The target, the Myxococcota UPF0301 protein GX614_04215: MLHSIAQGLLIASPGLDCPFFGRSVVLMVDHGEEGSFGFALTKPSQLRFSRLRDELGLEGKRELPVLYGGPVETNSGWFLFERDPDEELGDDAIAIGDRLACSASIQRIQRFEREAPEDRRGLFFLGYSGWGPGQLEEEFKQGSWIPADLDPSLIFERDVDERWRAALDSLGIDPAFFVSRGGPAS

The starting design, a 66-residue minibinder: MSPAEQIARLYEELKAQGKSPREIKEAVDRLARERGWDRDAELEEAAREHGEEALLYMVIANLLEQ

The predicted pose of the binder on its target:
């Protein structure tokens, strides 16, 4: 199990009753014996990316979505971006599948603004989602999460408030039908 | 006063004094540590209740430190 869900999506099951993670979708970056790490895709921030860029003194015109990636280290910033599969990432970025990466480096933000083709997409996350050793496995046993493959259209194209439903749809799961069949009372 | 409100007030006070993002981050971190607060939870609540400006400056401080 520890190696089976790295770099995919976790979809909150309809029954998960948690203020942050209820009705959420989490992009998983790493999953192993030391724990797990990812970014929620479903919690928007009111911060404008342009404010962040201007305060950092960076060049650029892009207005990237800013989301809360999780309740851990909410004062940290993480840049998720599209890349070519053969692009060198160096030590300051973490590959996510063949076409994505994330980084906490302002130099990566600046490089993206200066050099990436205009159609390359990105997101900025405040904080991240973390699980301690064994914690995610226990939450799976409780039925809290439904795993899914990476889906760039879900990550970049769907409106934030539609992502949870769209993720379930991609698996053929109707939350009304799921709750109706899978609830404790059934 | 809630922990989140105390953090928002500390931000406002230090910003009015012209403190840098790094200085503000250090003060918030110290306050949360001294009081045993979950800093991240209180920053998130401060952002919801009192505006996201304190959080913005904390993020800037962290990115600049790399």
């Amino acid at each position: 199990m520890l190696h089976s869900i790295a770099q995919g999506l976790l979809i909150a099951s309809p029954g998960l009753d948690c203020p942050f993670f209820g009705r959420s979708v989490v992009l998983m970056v790493d999953h192993g014996e030391e724990g797990s790490f990812g970014f929620a895709l479903t919690k928007p921030s009111q911060l404008r990316f342009s404010r962040l860029r201007d305060e950092l003194g960076l060049e650029g015109k892009r207005e990237l979505p800013v989301l809360y990636g999780g309740p851990v280290e909410t004062n940290s910033g993480w840049f998720l971006f599209e890349r070519d599969p053969d692009e060198e990432l160096g030590d300051d970025a973490i590959a996510i599948g063949d076409r994505l990466a994330c980084s906490a480096s302002i130099q990566r933000i600046q490089r993206f603004e200066r050099e990436a083709p205009e159609d390359r997409r990105g997101l900025f996350f405040l904080g991240y989602s973390g699980w301690g050793p064994g914690q995610l496995e226990e939450e799976f046993k409780q039925g809290s999460w439904i795993p899914a493959d990476l889906d760039p259209s879900l990550i970049f194209e769907r409106d934030v408030d539609e992502r949870w439903r769209a993720a379930l749809d991609s698996l053929g799961i109707d939350p009304a039908f799921f709750v109706s069949r899978g609830g404790p009372a059934s | 006063m809630s922990p989140a409100e105390q953090i928002a007030r500390l931000y406002e006070e230090l910003k009015a004094q012209g403190k840098s993002p790094r200085e503000i981050k250090e003060a918030v971190d110290r306050l949360a540590r001294e009081r045993g607060w979950d800093r991240d939870a209180e920053l998130e609540e401060a952002a919801r209740e009192h505006g996201e400006e304190a959080l913005l400056y904390m993020v800037i401080a962290n990115l600049l430190e790399q």

The target's site has a hydrophobic patch, including Leu47, Leu52, Leu56, Ile106, Phe124 and Leu126, bordered by polar Ser45 and Tyr68 and charged Arg51 and Glu55. It also takes in Phe20 and the loop from Pro71 to Ser76. The binder meets it with helices 3 and 4.

Each trial mutates the best design so far, called the reference. All structures and outcomes here are computed predictions, not laboratory measurements.

## Trial 1: Positions 27 and 62

What does p.Ala27Glu + p.Asn62Gln do? Binder Ala27 has no lasting target contact, while Asn62 hydrogen-bonds to the backbone of target Asn75.

Prediction: The pair ranks higher and becomes the reference. Gln62 bonds to Asn75's side chain, and binder Asp40 gains contact with target Thr74. Glu27 stays off the interface, but either mutation could be responsible.

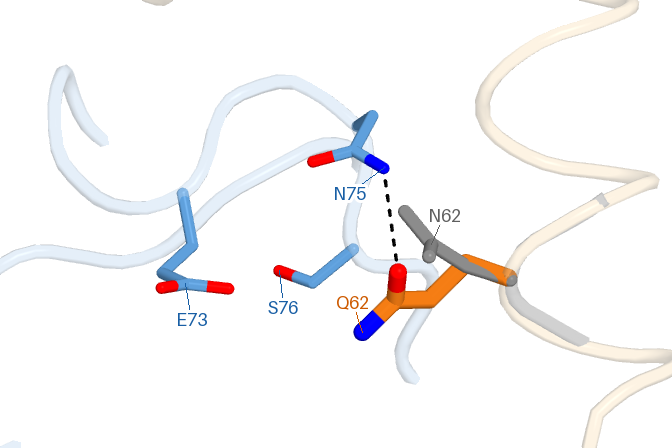
Binder p.Asn62Gln near target Glu73, Asn75 and Ser76, with the old side chain gray, the new orange and target residues blue. The close-ups each come from a single predicted structure, whose polar contacts are dashed; the description keeps to bonds found in a majority of the models.

## Trial 2: Positions 6, 53 and 62

Binder Gln6 sits outside the interface, Glu53 forms a salt bridge with target Arg51, and Gln62 bonds to target Asn75. How does p.Gln6Glu + p.Glu53Asp + p.Gln62Asn fare?

Prediction: It is expected to be a much weaker binder. Asp53 keeps the bridge, Asn62 bonds to Asn75's backbone and side chain, and Glu6 finds no partner, so the contacts do not explain the drop.

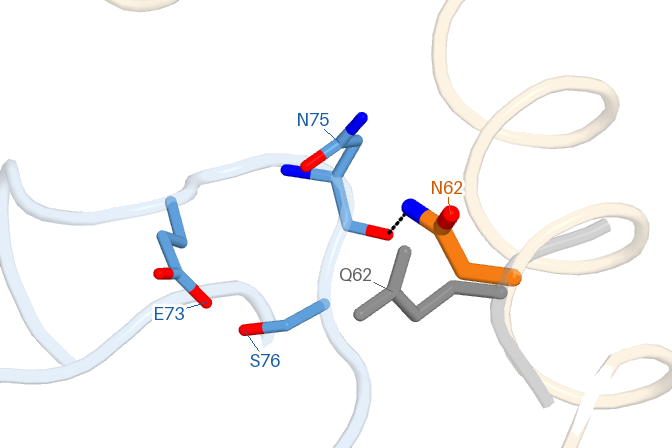
Binder p.Gln62Asn beside target Glu73, Asn75 and Ser76.

## Trial 3: Positions 39 and 52

Binder Arg39 hydrogen-bonds to target Asn75, and Glu52 to target Ser45, Tyr68 and the backbone of Gln46 and Leu47. What follows from p.Arg39Ser + p.Glu52Gln?

Prediction: The design ranks far lower, with no reliable placement on the target. Serine may be too short to reach Asn75, and neutral glutamine may accept hydrogen bonds less well than glutamate.

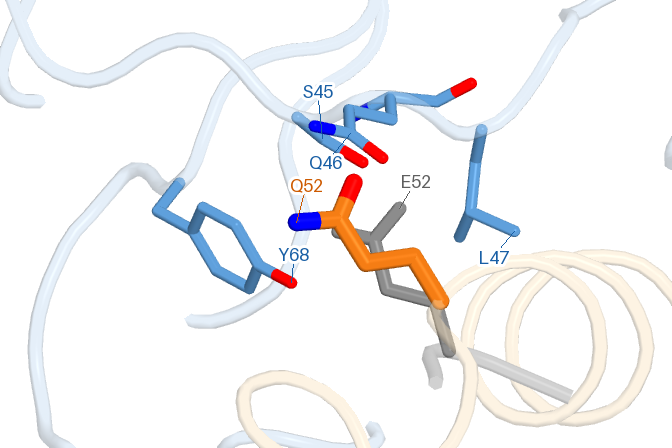
Binder p.Glu52Gln, overlaid on the reference pose, with target Ser45, Gln46, Leu47 and Tyr68.

## Trial 4: Positions 52 and 62

What about p.Glu52Tyr + p.Gln62Asn? Binder Glu52 holds that same network around target Ser45, and Gln62 bonds to target Asn75.

Prediction: Together they are predicted to impair binding greatly. Tyr52 lies against target Gln46 and Leu47 without the hydrogen bonds, and Asn62 bonds to Asn75's backbone. The lost network may matter in this combination, but neither mutation is isolated.

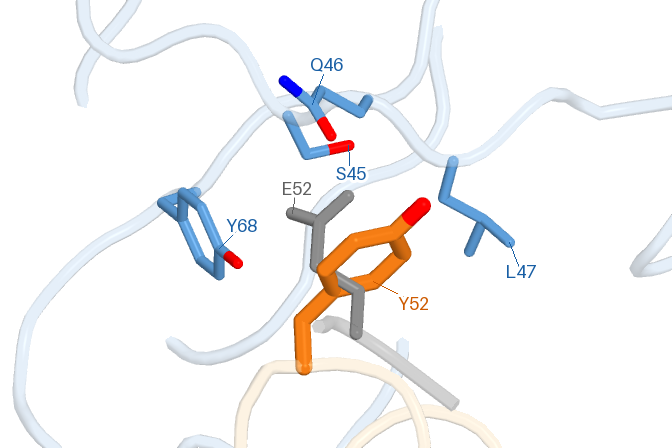
Binder p.Glu52Tyr among target Ser45, Gln46, Leu47 and Tyr68.

## Trial 5: Positions 44 and 60

Binder Glu44 grazes target Phe20 and Thr74, while Ile60 rests on target Glu55 and Leu56. What does p.Glu44Asp + p.Ile60Met do?

Prediction: This variant ranks far lower, and its pose is uncertain. Flexible methionine may fit less snugly than branched isoleucine, or aspartate, a poor helix former, may unsettle helix 3.

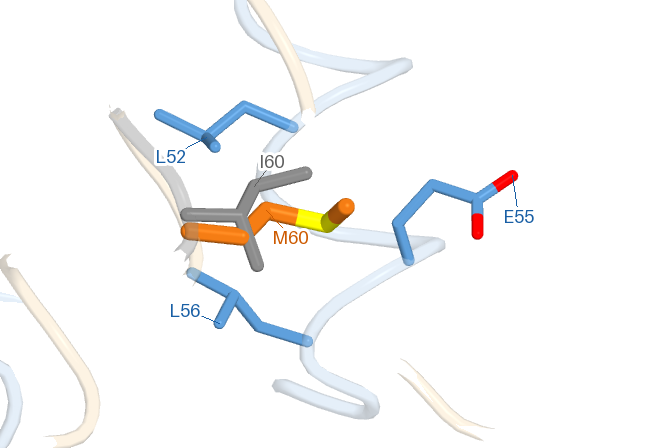
Binder p.Ile60Met with target Leu52, Glu55 and Leu56.

## Trial 6: Positions 40, 53 and 55

How does p.Asp40Asn + p.Glu53Ala + p.Leu55Ile compare? Binder Asp40 hydrogen-bonds to the backbone of target Glu73 and Thr74, Glu53 pairs with target Arg51, and Leu55 contacts target Tyr68, Thr74 and Asn75.

Prediction: A much weaker binder is expected, and no dependable pose emerges. Removing two interacting carboxylates could be costly, as could reshaping the side chain at 55.

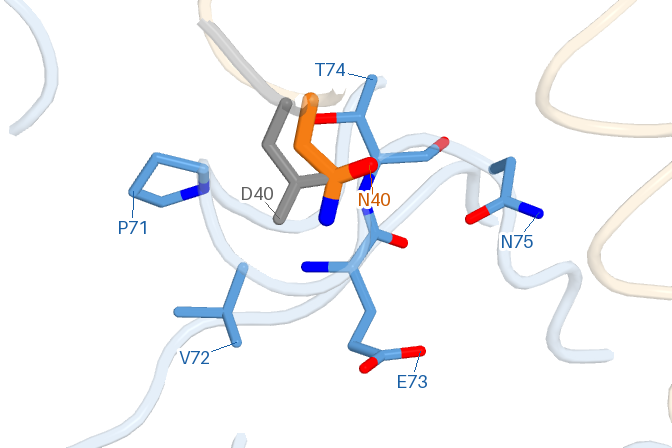
Binder p.Asp40Asn, overlaid on the reference pose, beside target Pro71 through Asn75.

## Trial 7: Three leucines

Binder Leu43 brushes target Thr74 and Asn75. Binder Leu56 sits against target Leu47, Arg51 and Leu52, and Leu64 against target Leu56 and Ile106. What comes of p.Leu43Tyr + p.Leu56Gly + p.Leu64Asp?

Prediction: The trio is predicted to impair binding severely, leaving the binder's placement unclear. Glycine removes a side chain and aspartate brings charge to a greasy surface, both plausible causes. Tyrosine's share is unknown.

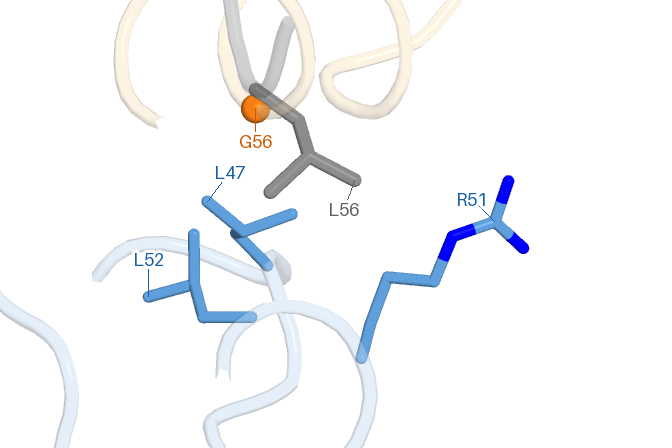
Binder p.Leu56Gly facing target Leu47, Arg51 and Leu52.

## Trial 8: Positions 44, 50 and 62

What comes of p.Glu44Met + p.His50Tyr + p.Gln62Asn? Binder Glu44 skims target Phe20 and Thr74, His50 has no regular partner, and Gln62 bonds to target Asn75.

Prediction: These mutations are predicted to improve binding, and all three are carried forward. Met44 nestles against target Phe20, Pro71 and Thr74, Tyr50 stays off the interface, and Asn62 lies against Asn75 and bonds to its backbone. Methionine probably suits the nonpolar rings better than glutamate, though it is not tested alone.

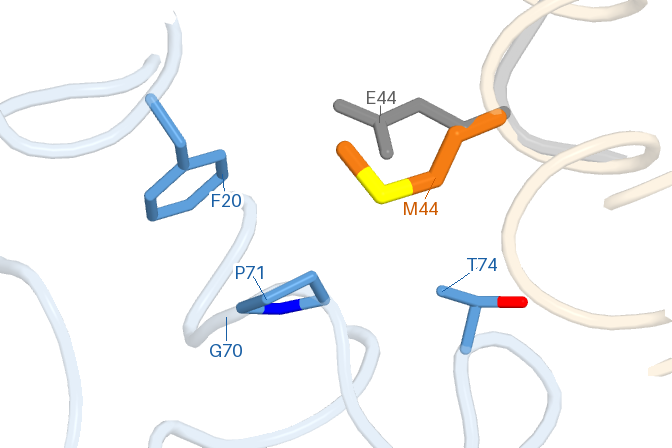
Binder p.Glu44Met with target Phe20, Pro71 and Thr74.

## Trial 9: Positions 25, 53 and 63

Binder Lys25 just reaches target Asn75, Glu53 pairs with target Arg51, and Leu63 contacts target Leu56, Gly77 and Ile106. Where does p.Lys25Asn + p.Glu53Asp + p.Leu63Tyr rank?

Prediction: It ranks far lower. Asn25 and Asp53 keep the old contacts, while Tyr63 adds target Ile109, Phe124 and a bond to Gly77's backbone. However, binder Tyr57 loses its bond to target Glu55, and Val59 leaves target Leu126, suggesting that the bulky ring shifts helix 4.

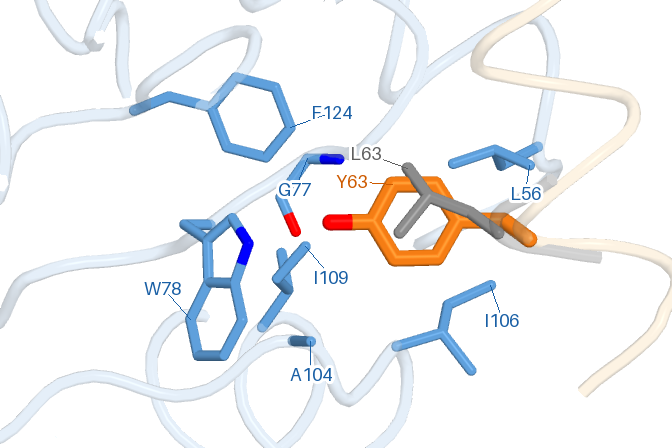
Binder p.Leu63Tyr among target Leu56, Gly77, Ile106, Ile109 and Phe124.

## Trial 10: Positions 53 and 54

What does p.Glu53Asp + p.Ala54Val do? Binder Glu53 bridges to target Arg51, and Ala54 has no persistent target contact.

Prediction: The result is expected to be a stronger binder and becomes the reference. Asp53 keeps the bridge, Val54 stays off the target, and binder Leu55 loses contact with target Thr74. These contacts leave the gain unexplained.

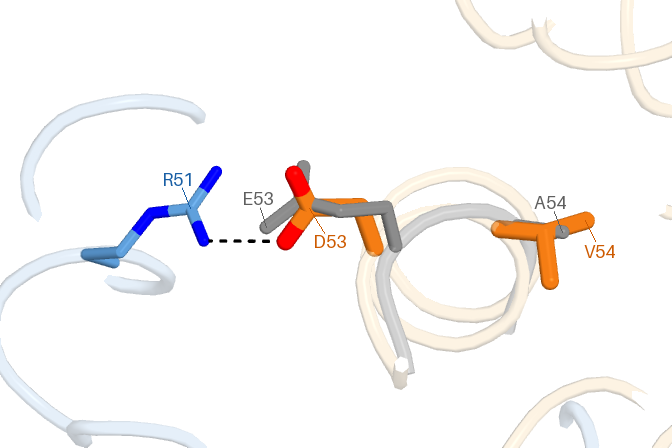
Binder p.Glu53Asp + p.Ala54Val near target Arg51.

## Trial 11: Positions 39 and 56

Binder Arg39 bonds to target Asn75, and binder Leu56 covers target Leu47, Arg51 and Leu52. How does p.Arg39Asn + p.Leu56Tyr fare?

Prediction: It ranks much lower. Asn39 loses touch with the target, while Tyr56 keeps leucine's partners and bonds to the backbone of Arg51 and Leu52. Binder Glu52 loses its bond to Leu47, and binder Lys15 approaches the likewise positive Arg51. Lost bonds, crowding or repulsion could each contribute.

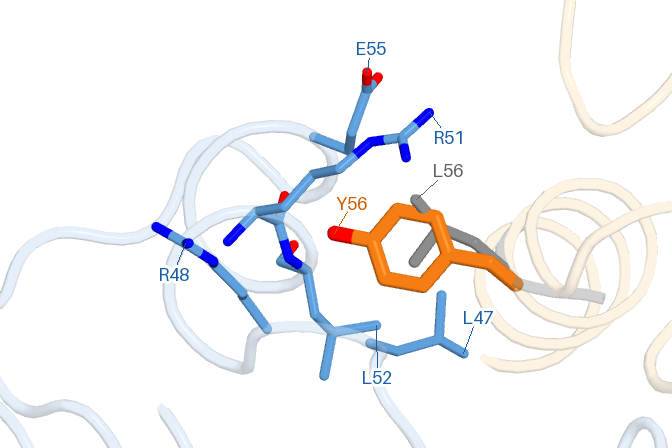
Binder p.Leu56Tyr against target Leu47, Arg51 and Leu52.

## Trial 12: Positions 25, 39 and 55

What follows from p.Lys25Arg + p.Arg39Ser + p.Leu55Ala? Binder Lys25 grazes target Asn75, Arg39 bonds to it, and Leu55 leans on target Tyr68.

Prediction: The set is predicted to impair binding sharply and yields no trustworthy pose. Alanine may leave a gap at Tyr68. This third setback involving Arg39 also suggests that its reach matters, although other mutations accompany it each time.

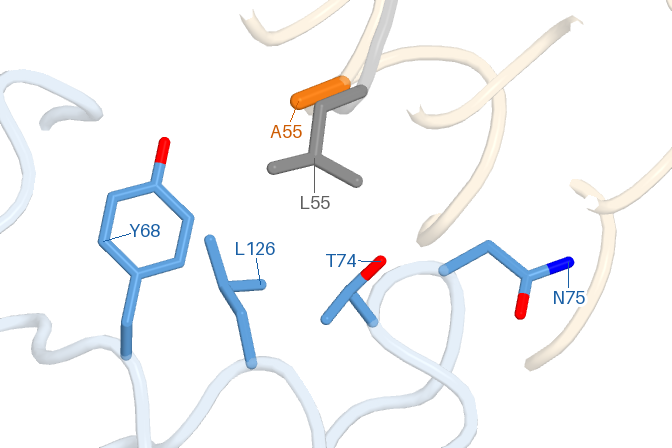
Binder p.Leu55Ala with target Tyr68, Thr74, Asn75 and Leu126.

## Trial 13: Positions 52 and 53

Binder Glu52 bonds to target Ser45, Gln46, Leu47 and Tyr68, and Asp53 pairs with target Arg51. What does p.Glu52Tyr + p.Asp53Glu do?

Prediction: The ranking is about unchanged, and the reference stays. Tyr52 spreads over target Gln46, Leu47, Arg48 and Arg51, while Glu53 keeps the bridge. Tyrosine's contact is broader than in trial 4 and may offset the missing hydrogen bonds.

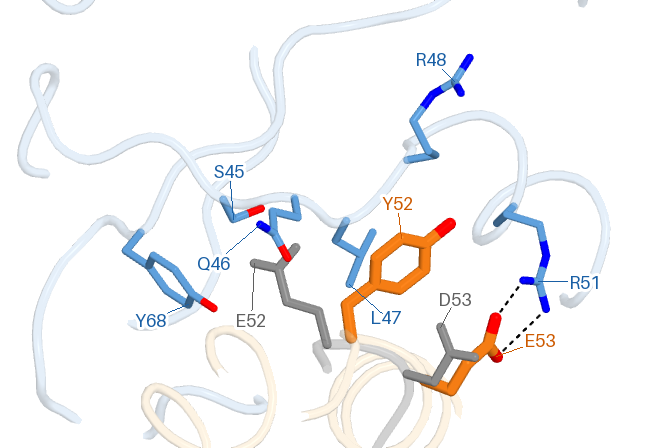
Binder p.Glu52Tyr + p.Asp53Glu near target Ser45 through Arg48, Arg51 and Tyr68.

## Trial 14: Positions 44 and 53

How does p.Met44Glu + p.Asp53Glu compare? Binder Met44 contacts target Phe20, Pro71 and Thr74, and Asp53 bridges to target Arg51.

Prediction: It is expected to be a weaker binder. The bridge survives, but Glu44 only brushes Phe20, and binder Asp40 no longer rests on Thr74. This supports a nonpolar residue at 44, though the change at 53 may contribute.

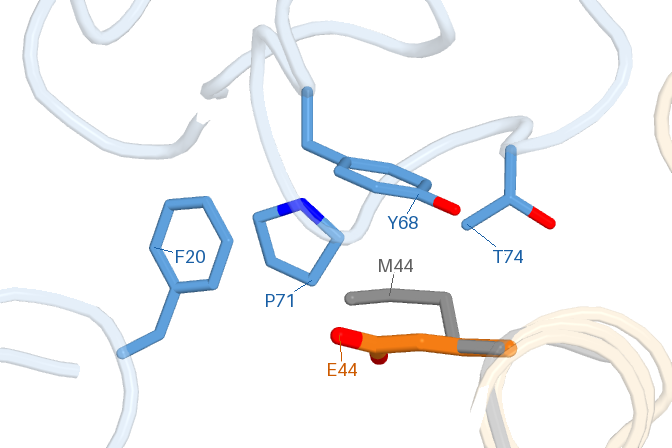
Binder p.Met44Glu beside target Phe20, Tyr68, Pro71 and Thr74.

## Trial 15: Positions 57 and 63

Binder Tyr57 hydrogen-bonds to target Glu55, and Leu63 sits against target Leu56 and Ile106. What comes of p.Tyr57Phe + p.Leu63Ala?

Prediction: The pair ranks far lower. Both new residues make only glancing contact, probably because phenylalanine lacks the bonding hydroxyl and alanine is too small to cover the patch.

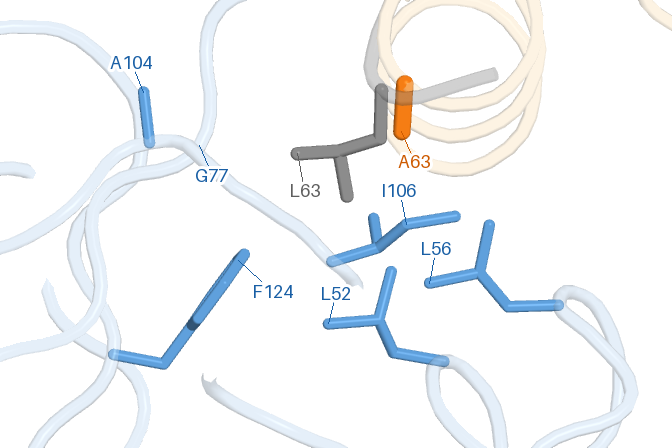
Binder p.Leu63Ala facing target Leu56, Ile106 and Phe124.

## What the target wants

The best design, from trial 10, ranks far higher than the start: MSPAEQIARLYEELKAQGKSPREIKEEVDRLARERGWDRDAELMEAAREYGEDVLLYMVIANLLEQ

It carries p.Ala27Glu + p.Glu44Met + p.His50Tyr + p.Glu53Asp + p.Ala54Val, with Asn62 restored, and its interface is predicted with confidence.

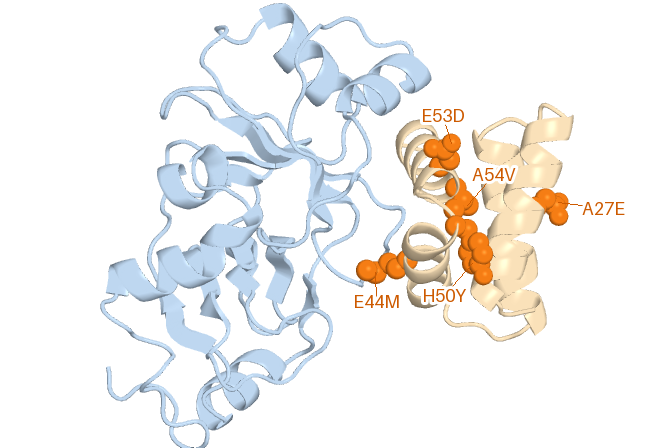
The final complex, with the target pale blue, the binder pale orange and side chains that differ from the start as orange spheres.

The predictions favor a medium-sized aliphatic face on binder helix 4 (Leu55, Leu56, Val59, Ile60, Leu63 and Leu64), plus methionine at 44 against target Phe20 and Pro71. Around this core, they favor binder Arg39, Asp40 and an amide at 62 bonding to the target's Glu73 to Asn75 stretch, Tyr57 bonding to target Glu55, and an acid at 53 for target Arg51. Binder Glu52 supplies a hydrogen-bond network, although tyrosine is tolerated there in one setting.

Since every trial combines mutations, the cautions are inferences. The predictions disfavor shrinking or charging the hydrophobic face, placing tyrosine at binder 56 or 63, and shortening Arg39. Extra contacts at one position can come with losses elsewhere, so judge the interface as a whole.